How does a protein grip a surface where exposed aromatic rings lie beside a positive charge and a polar loop? Rings favor close nonpolar cover, while charges and backbone groups need partners to replace the water they lose. That is the problem posed by this site on a methylated-DNA--[protein]-cysteine S-methyltransferase from Chloroflexota. All structures and binding changes here come from computation, with none measured.

The target sequence: MTGFFERVYRVVRRIPPGRVVSYGDVARMLEHPHAARTVGWALGSLPEGSGVPWQRVINSEGRVSTSHQEDGVNLQRALLEAEGVEFDESGRVDWGRFGWVGLSRQEIEALLDA

The starting binder, a nanobody: EVQLVESGGGLVQAGGFLRLSCELRGSTSSIDDMAWFRQAPGKEREFVAGMADSTLYAEFVKGRFTISRDNAKSTVYLQMSSLKPEDTAIYFCARRVDETSGGISYFKIYWGRGTQVTVSS

The two are predicted to dock like this:
Amino acid sequence: MTGFFERVYRVVRRIPPGRVVSYGDVARMLEHPHAARTVGWALGSLPEGSGVPWQRVINSEGRVSTSHQEDGVNLQRALLEAEGVEFDESGRVDWGRFGWVGLSRQEIEALLDA
Amino acid sequence: EVQLVESGGGLVQAGGFLRLSCELRGSTSSIDDMAWFRQAPGKEREFVAGMADSTLYAEFVKGRFTISRDNAKSTVYLQMSSLKPEDTAIYFCARRVDETSGGISYFKIYWGRGTQVTVSS
């Protein structure tokens, strides 16, 4: 099962703790630069306990984009803060401090050929 | 508030055809960001076809299924042809919605209840 969703999961598993990317960044790494919403579908459909660090993918404005809350606290934000990610007063992360540069073409090819 | 109502499932022989429908019921919502998923017994839910930034199909579809929409009816369709026993599953309609809470935008995926497709050999 090496379809688009599995490719998203493989890329997302490579994001280091405390780093973030956008949905568009993942789509571009997978050579589907117009598929940001489909990346969102892949991550939003993950079963509980998958181990895929979906929280590390945020919107291009630098804000969390999932609505799930526990005890009145946004889960995605809470998970990122536990990893050391900081949000400013507008709820945005600093891409310079927390952005991930991604994988090289060779790394992507090796990851997707497995 | 917004409801997804799937229909069109059933029992069909291999090689047969079905058209699944997903009607969006509720207020003024658009059908721009919709998808079909399926889940066979004992397997994880998997993507089938999506209508978002563009049309995208899972590799196993291989041109056998077509996603389409009728904006006037607020309905998304999955036209299924050349059905195989491996296509037996519950098919779910799903909708991605951008929501605002406390002035902050989020997205959420709403799932339908599913419609059973059974393909006999």

Numbering runs sequentially along each chain and follows no antibody scheme. Each variant is built on the reference, the best design so far. Substitutions are always in the binder.

What happens with Leu56Gln/Phe107His? Leu56, in CDR2, rests on target Phe4 and Thr38. Phe107, in CDR3, lies against target Tyr23, Ser65 and Thr66, sharing a backbone hydrogen bond with Ser65. Predicted affinity is lower. No reliable pose emerges, though the added polarity may weaken nonpolar packing.

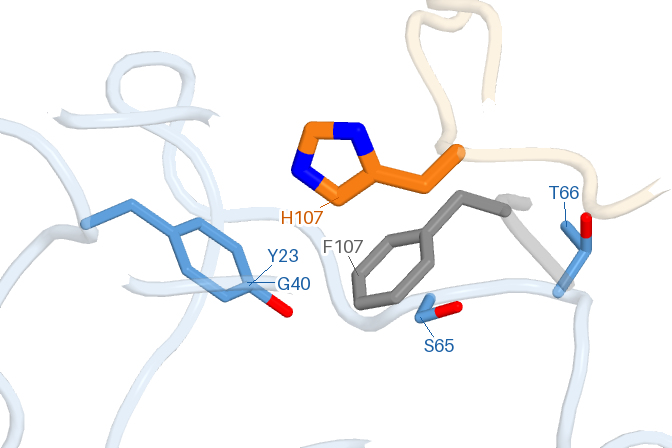
Phe107His near target Tyr23, Gly40, Ser65 and Thr66, with the old side chain gray, the new orange and target residues blue. Each close-up shows one of several predicted models, with close polar atoms joined by dashes; a bond that most other predictions lack is treated as absent in the text.

Would Leu56Tyr/Phe107Gln, replacing those same contacts, fare differently? This too is a predicted loss. The binder's placement is uncertain, so neither substitution can be singled out.

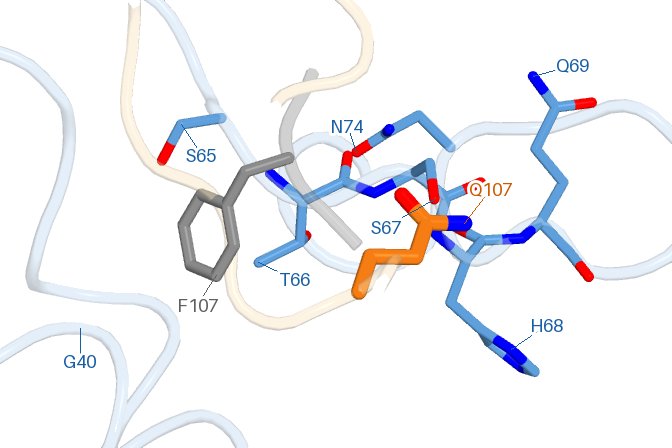
Phe107Gln, laid onto the reference pose, near target Gly40, Ser65, Thr66 and Ser67.

What about Ala52Phe/Leu56Ile, where Ala52 of CDR2 only grazes target Arg37 and Trp41? The pair brings a large predicted gain and becomes the reference. Phe52 meets target Phe5, Thr38 and Trp41, while Ile56 keeps only Phe4. Elsewhere, binder Glu59 reaches target Met1. The new ring plausibly fills a gap beside the target's aromatics, although its contribution is not isolated.

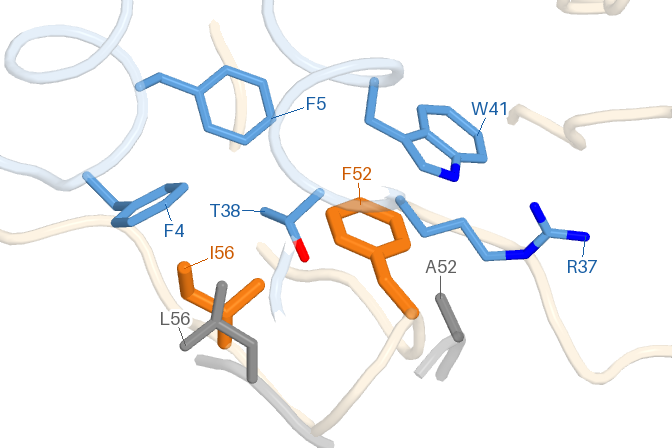
Ala52Phe/Leu56Ile with target Phe4, Phe5, Arg37, Thr38 and Trp41.

How does Phe52Gly/Ile109Ser fare, changing that ring and a CDR3 residue lying on target Trp41, Gly44 and Ser45? It is far inferior by the score. The model finds no dependable pose, perhaps because two sides of target Trp41 lose their cover.

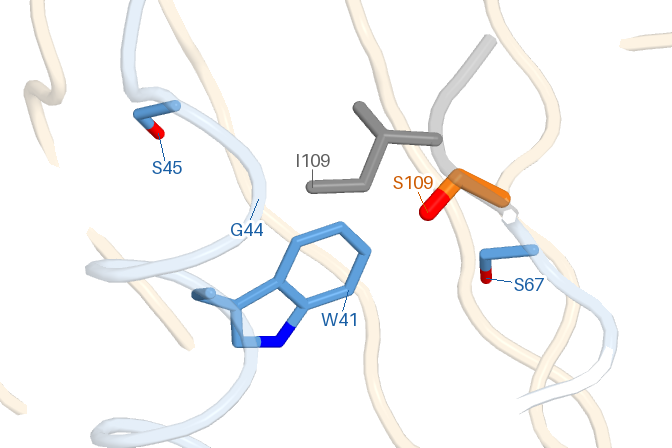
Ile109Ser with target Trp41, Gly44, Ser45 and Ser67.

Does one methylene matter, as in Asp53Glu? Asp53, in CDR2, touches target Ala35 and Arg37 and hydrogen-bonds to Thr38 and the backbone of Arg37 and Thr38. Predicted affinity is higher, and Glu53 is carried forward. It keeps those contacts, adding target His34 and a hydrogen bond to the Ala36 backbone. The longer arm probably seats the carboxylate better at the start of this helix, where exposed amide groups welcome negative charge.

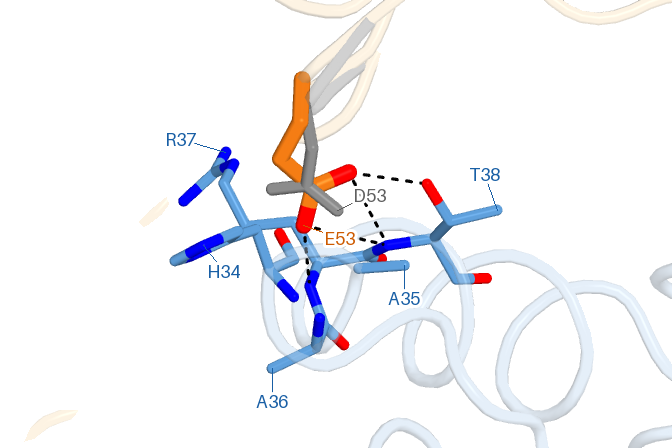
Asp53Glu with target His34 through Thr38.

What should we expect of Arg96Trp/Asp98Leu in CDR3? Arg96 lies along target Trp41 and Arg37, hydrogen-bonding to the latter's backbone despite their like charges, and Asp98 forms a salt bridge with Arg37. The pair is expected to hurt greatly. With no trustworthy pose, the lost salt bridge and the bulky indole both remain suspects.

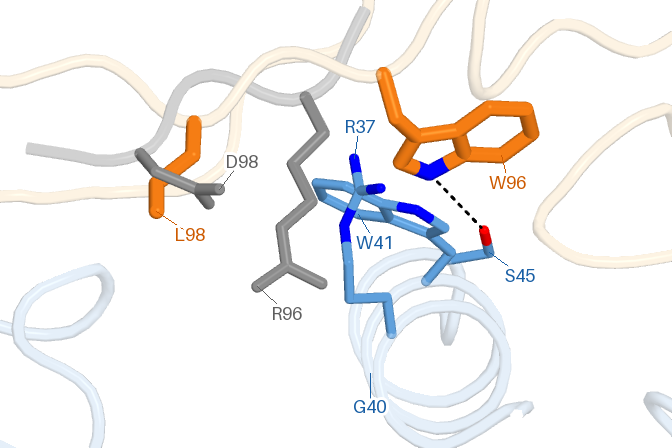
Arg96Trp/Asp98Leu with target Arg37, Gly40, Trp41 and Ser45.

And Glu53Tyr/Ile109Val, which alters the carboxylate at the target's helix and the side chain beside target Trp41? Predicted affinity is much lower, and the pose is unresolved. Tyrosine presumably cannot reproduce the carboxylate's hydrogen bonds, though the shorter valine may also contribute.

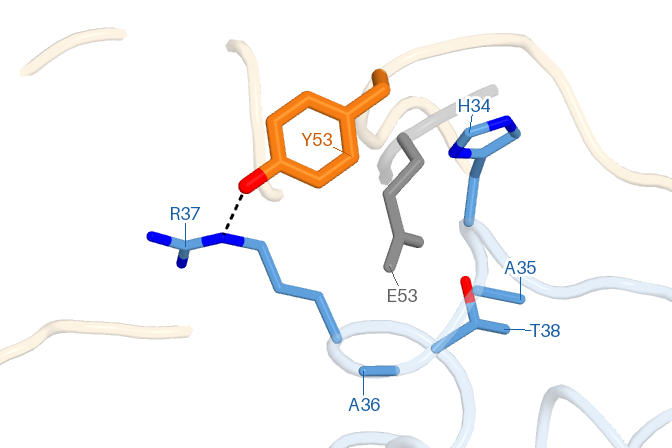
Glu53Tyr with target His34 through Thr38.

What follows from Phe52Tyr/Ala94Asp, at two positions that both touch target Trp41? A large predicted loss follows, without a convincing pose. Burying a charge or a hydroxyl among aromatic rings could be costly, but we cannot apportion the effect.

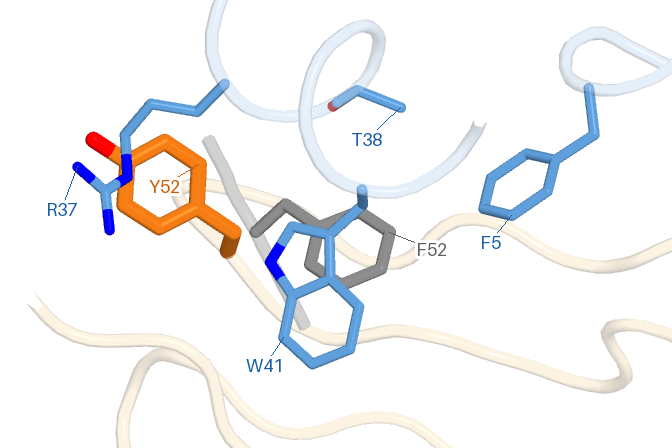
Phe52Tyr, laid onto the reference pose, with target Phe5, Arg37, Thr38 and Trp41.

Where does Glu53Val/Arg96Pro lead, replacing two residues that hydrogen-bond to the backbone of target Arg37? By the score it is far inferior. Its placement is unclear, but neither new side chain can form those bonds, and proline may also distort CDR3.

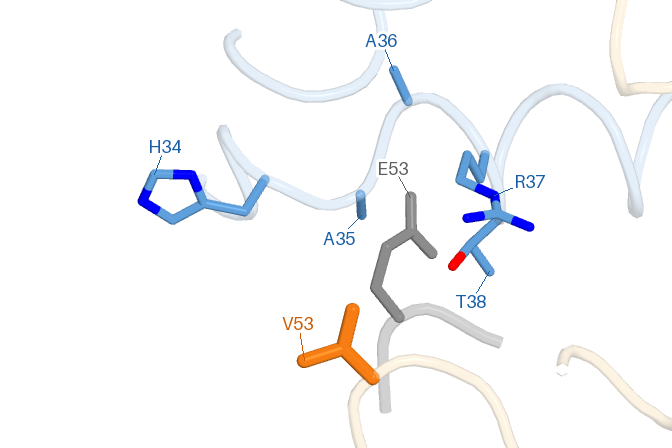
Glu53Val with target His34 through Thr38.

What does Phe107Leu do alone, where the ring now covers target Tyr23, Gly40 and Ser65? It is expected to hurt. Leu107 merely brushes target Ser67, the backbone bond to Ser65 disappears, and binder Tyr106 loses Ser67. Hydrophobicity alone seems insufficient, and a broad, flat face may be what holds these loops together.

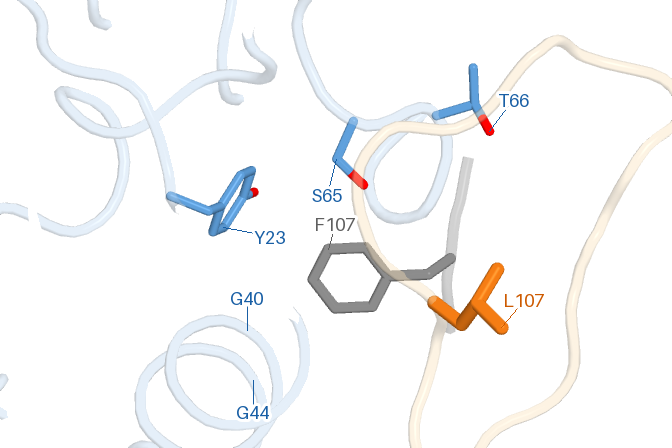
Phe107Leu with target Tyr23, Gly40, Gly44, Ser65 and Thr66.

How about Arg96Leu, which removes a positive charge from beside target Arg37? Predicted affinity is far lower. Leu96 still touches target Trp41 but loses both the packing and the hydrogen bond with Arg37. Reach apparently matters more here than relief from repulsion.

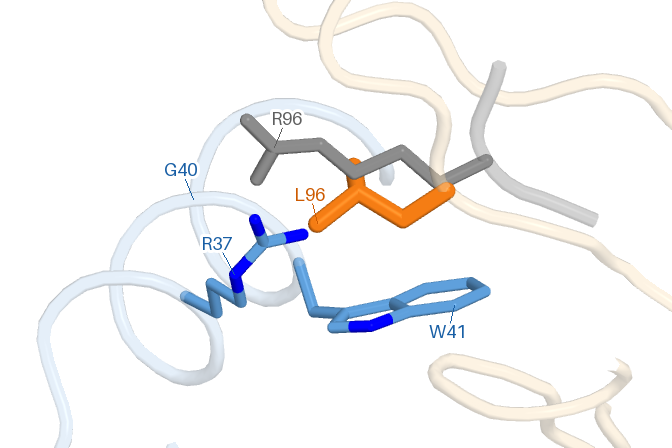
Arg96Leu with target Arg37, Gly40 and Trp41.

What comes of Ser105Tyr/Phe107Trp, changing the ring at 107 and a CDR3 serine that scarcely reaches target Asn59, Val64 and Ser65? The variant is superior by the score and becomes the reference. Tyr105 rests on target Ser65. Trp107 spans target Tyr23, Gly40, Gly44, Ser65 and Thr66, with hydrogen bonds to Ser65 and Ser67, including backbone pairing with both. Glycines leave a helix surface open, which probably suits the wide indole.

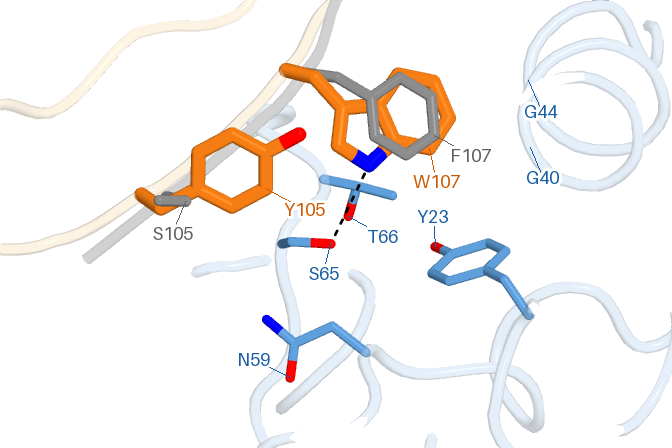
Ser105Tyr/Phe107Trp with target Tyr23, Gly40, Gly44, Asn59, Ser65 and Thr66.

How will Phe52Ala/Arg96Phe behave, taking one ring from beside target Trp41 and putting another where arginine lay along Arg37 and Trp41? The predicted loss is large. No settled pose results, so we can only infer that a ring at 96 does not make up for what is removed.

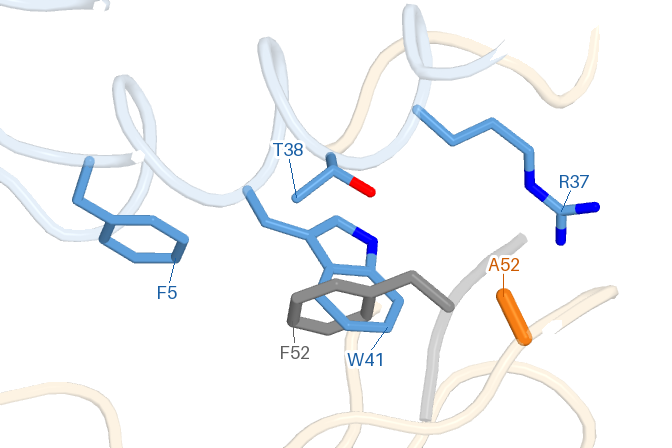
Phe52Ala with target Phe5, Arg37, Thr38 and Trp41.

What if Trp107Phe replaces the indole spanning the target's helix and loop, while Tyr105 stays? Predicted affinity is lower. Phe107 gives up target Gly44, Thr66 and Ser67, and a few contacts gained elsewhere do not compensate. This single substitution supports a contribution from tryptophan itself, while that of Tyr105 remains unknown.

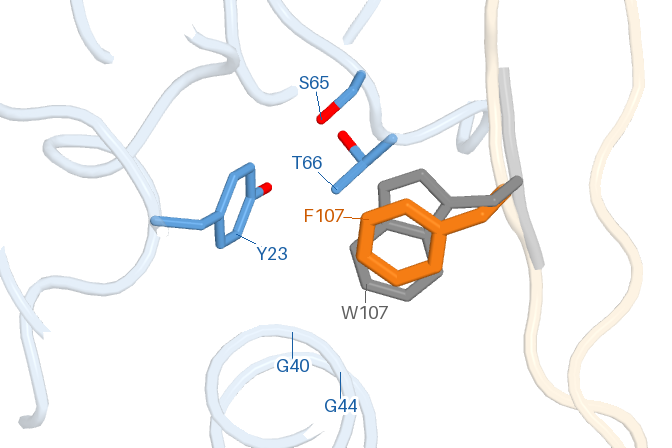
Trp107Phe with target Tyr23, Gly40, Gly44, Ser65 and Thr66.

Does the answer change with Arg96Met/Trp107Phe, which also replaces the arginine lying on target Arg37 and Trp41? Again there is a predicted loss. Phe107 packs only on target Gly40, though its backbone bonds to Ser65 and Ser67. Met96 keeps both of arginine's packing partners, as leucine did not. Since Trp107Phe alone is also unfavorable, methionine's effect is unclear, but a long, flexible chain may be better tolerated than a branched one.

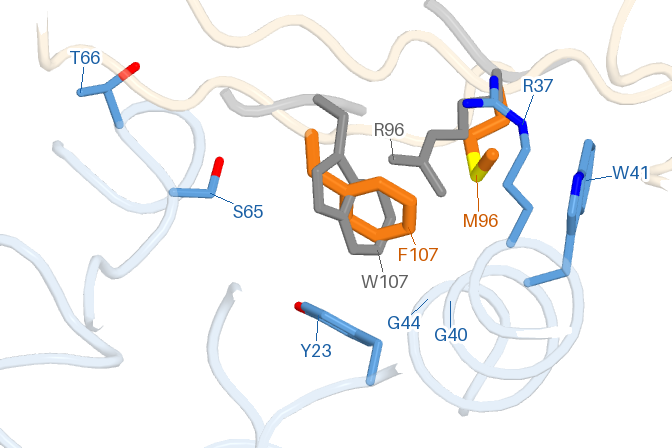
Arg96Met/Trp107Phe with target Tyr23, Arg37, Gly40, Trp41, Gly44, Ser65 and Thr66.

What of Ala35Met/Ala94Leu, enlarging alanines of CDR1 and CDR3 that both touch target Trp41? This is expected to hurt badly. The pose is indeterminate, but crowding is a reasonable guess, since methyl groups already reach the indole.

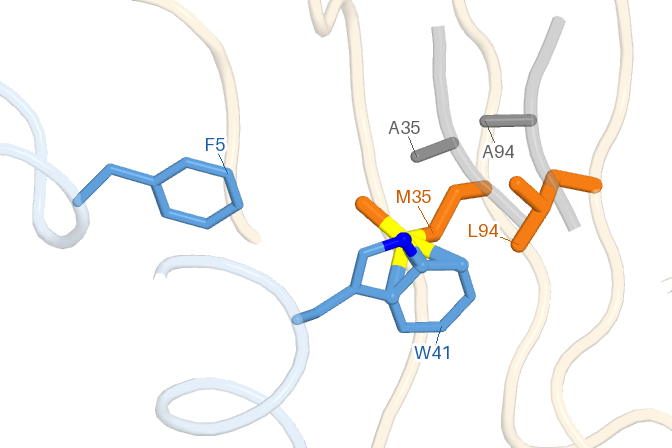
Ala35Met/Ala94Leu with target Phe5 and Trp41.

And Glu53Met/Glu59Ser, changing the carboxylate at the target's helix and a CDR2 residue resting on target Met1? Predicted affinity is much lower. Met53 makes no consistent contact, and Ser59 hardly reaches Met1. Methionine has roughly glutamate's length, so the missing hydrogen bonds are the likelier cause, though both substitutions may contribute.

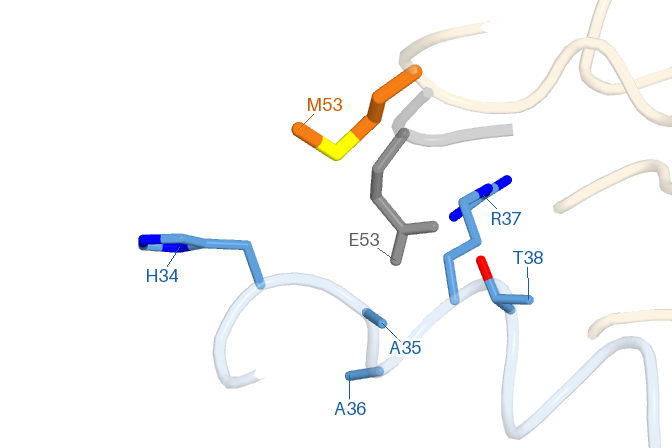
Glu53Met with target His34 through Thr38.

The best design overall carries Ala52Phe/Asp53Glu/Leu56Ile/Ser105Tyr/Phe107Trp. It is far superior to the start by the score, and its interface is modelled with confidence.

Its sequence: EVQLVESGGGLVQAGGFLRLSCELRGSTSSIDDMAWFRQAPGKEREFVAGMFESTIYAEFVKGRFTISRDNAKSTVYLQMSSLKPEDTAIYFCARRVDETSGGIYYWKIYWGRGTQVTVSS

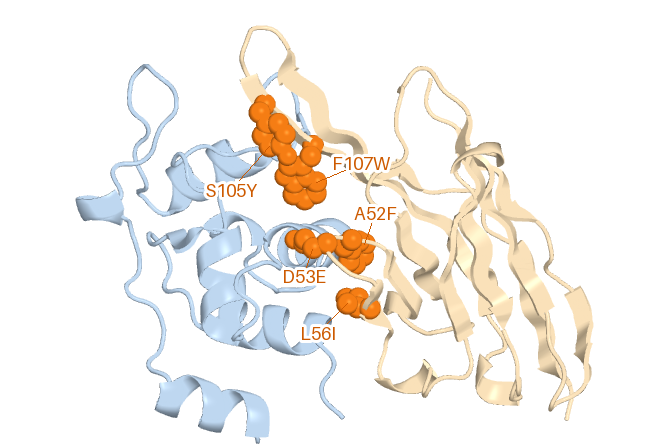
The final complex, with the target pale blue, the binder pale orange and side chains that differ from the start as orange spheres.

So what does this target want? The predictions favor a close nonpolar enclosure around target Trp41 and Phe5, built from binder Phe52, Ile109 and the framework's Phe37 and Phe47, with small alanines at 35 and 94. They favor glutamate at binder position 53, facing the backbone of target Ala36 to Thr38. Around target Arg37, the favored design keeps salt bridges from binder Asp33 and Asp98, and the long chain of Arg96 despite its charge. At binder position 107, tryptophan does best, bridging the target's helix glycines and its Ser65 to Ser67 loop.

The predictions argue against smaller side chains at 107 and leucine at 96. On the weaker evidence of paired substitutions, they also discourage losing the carboxylate at 53, stripping cover from target Trp41, or pressing bulk or charge against it.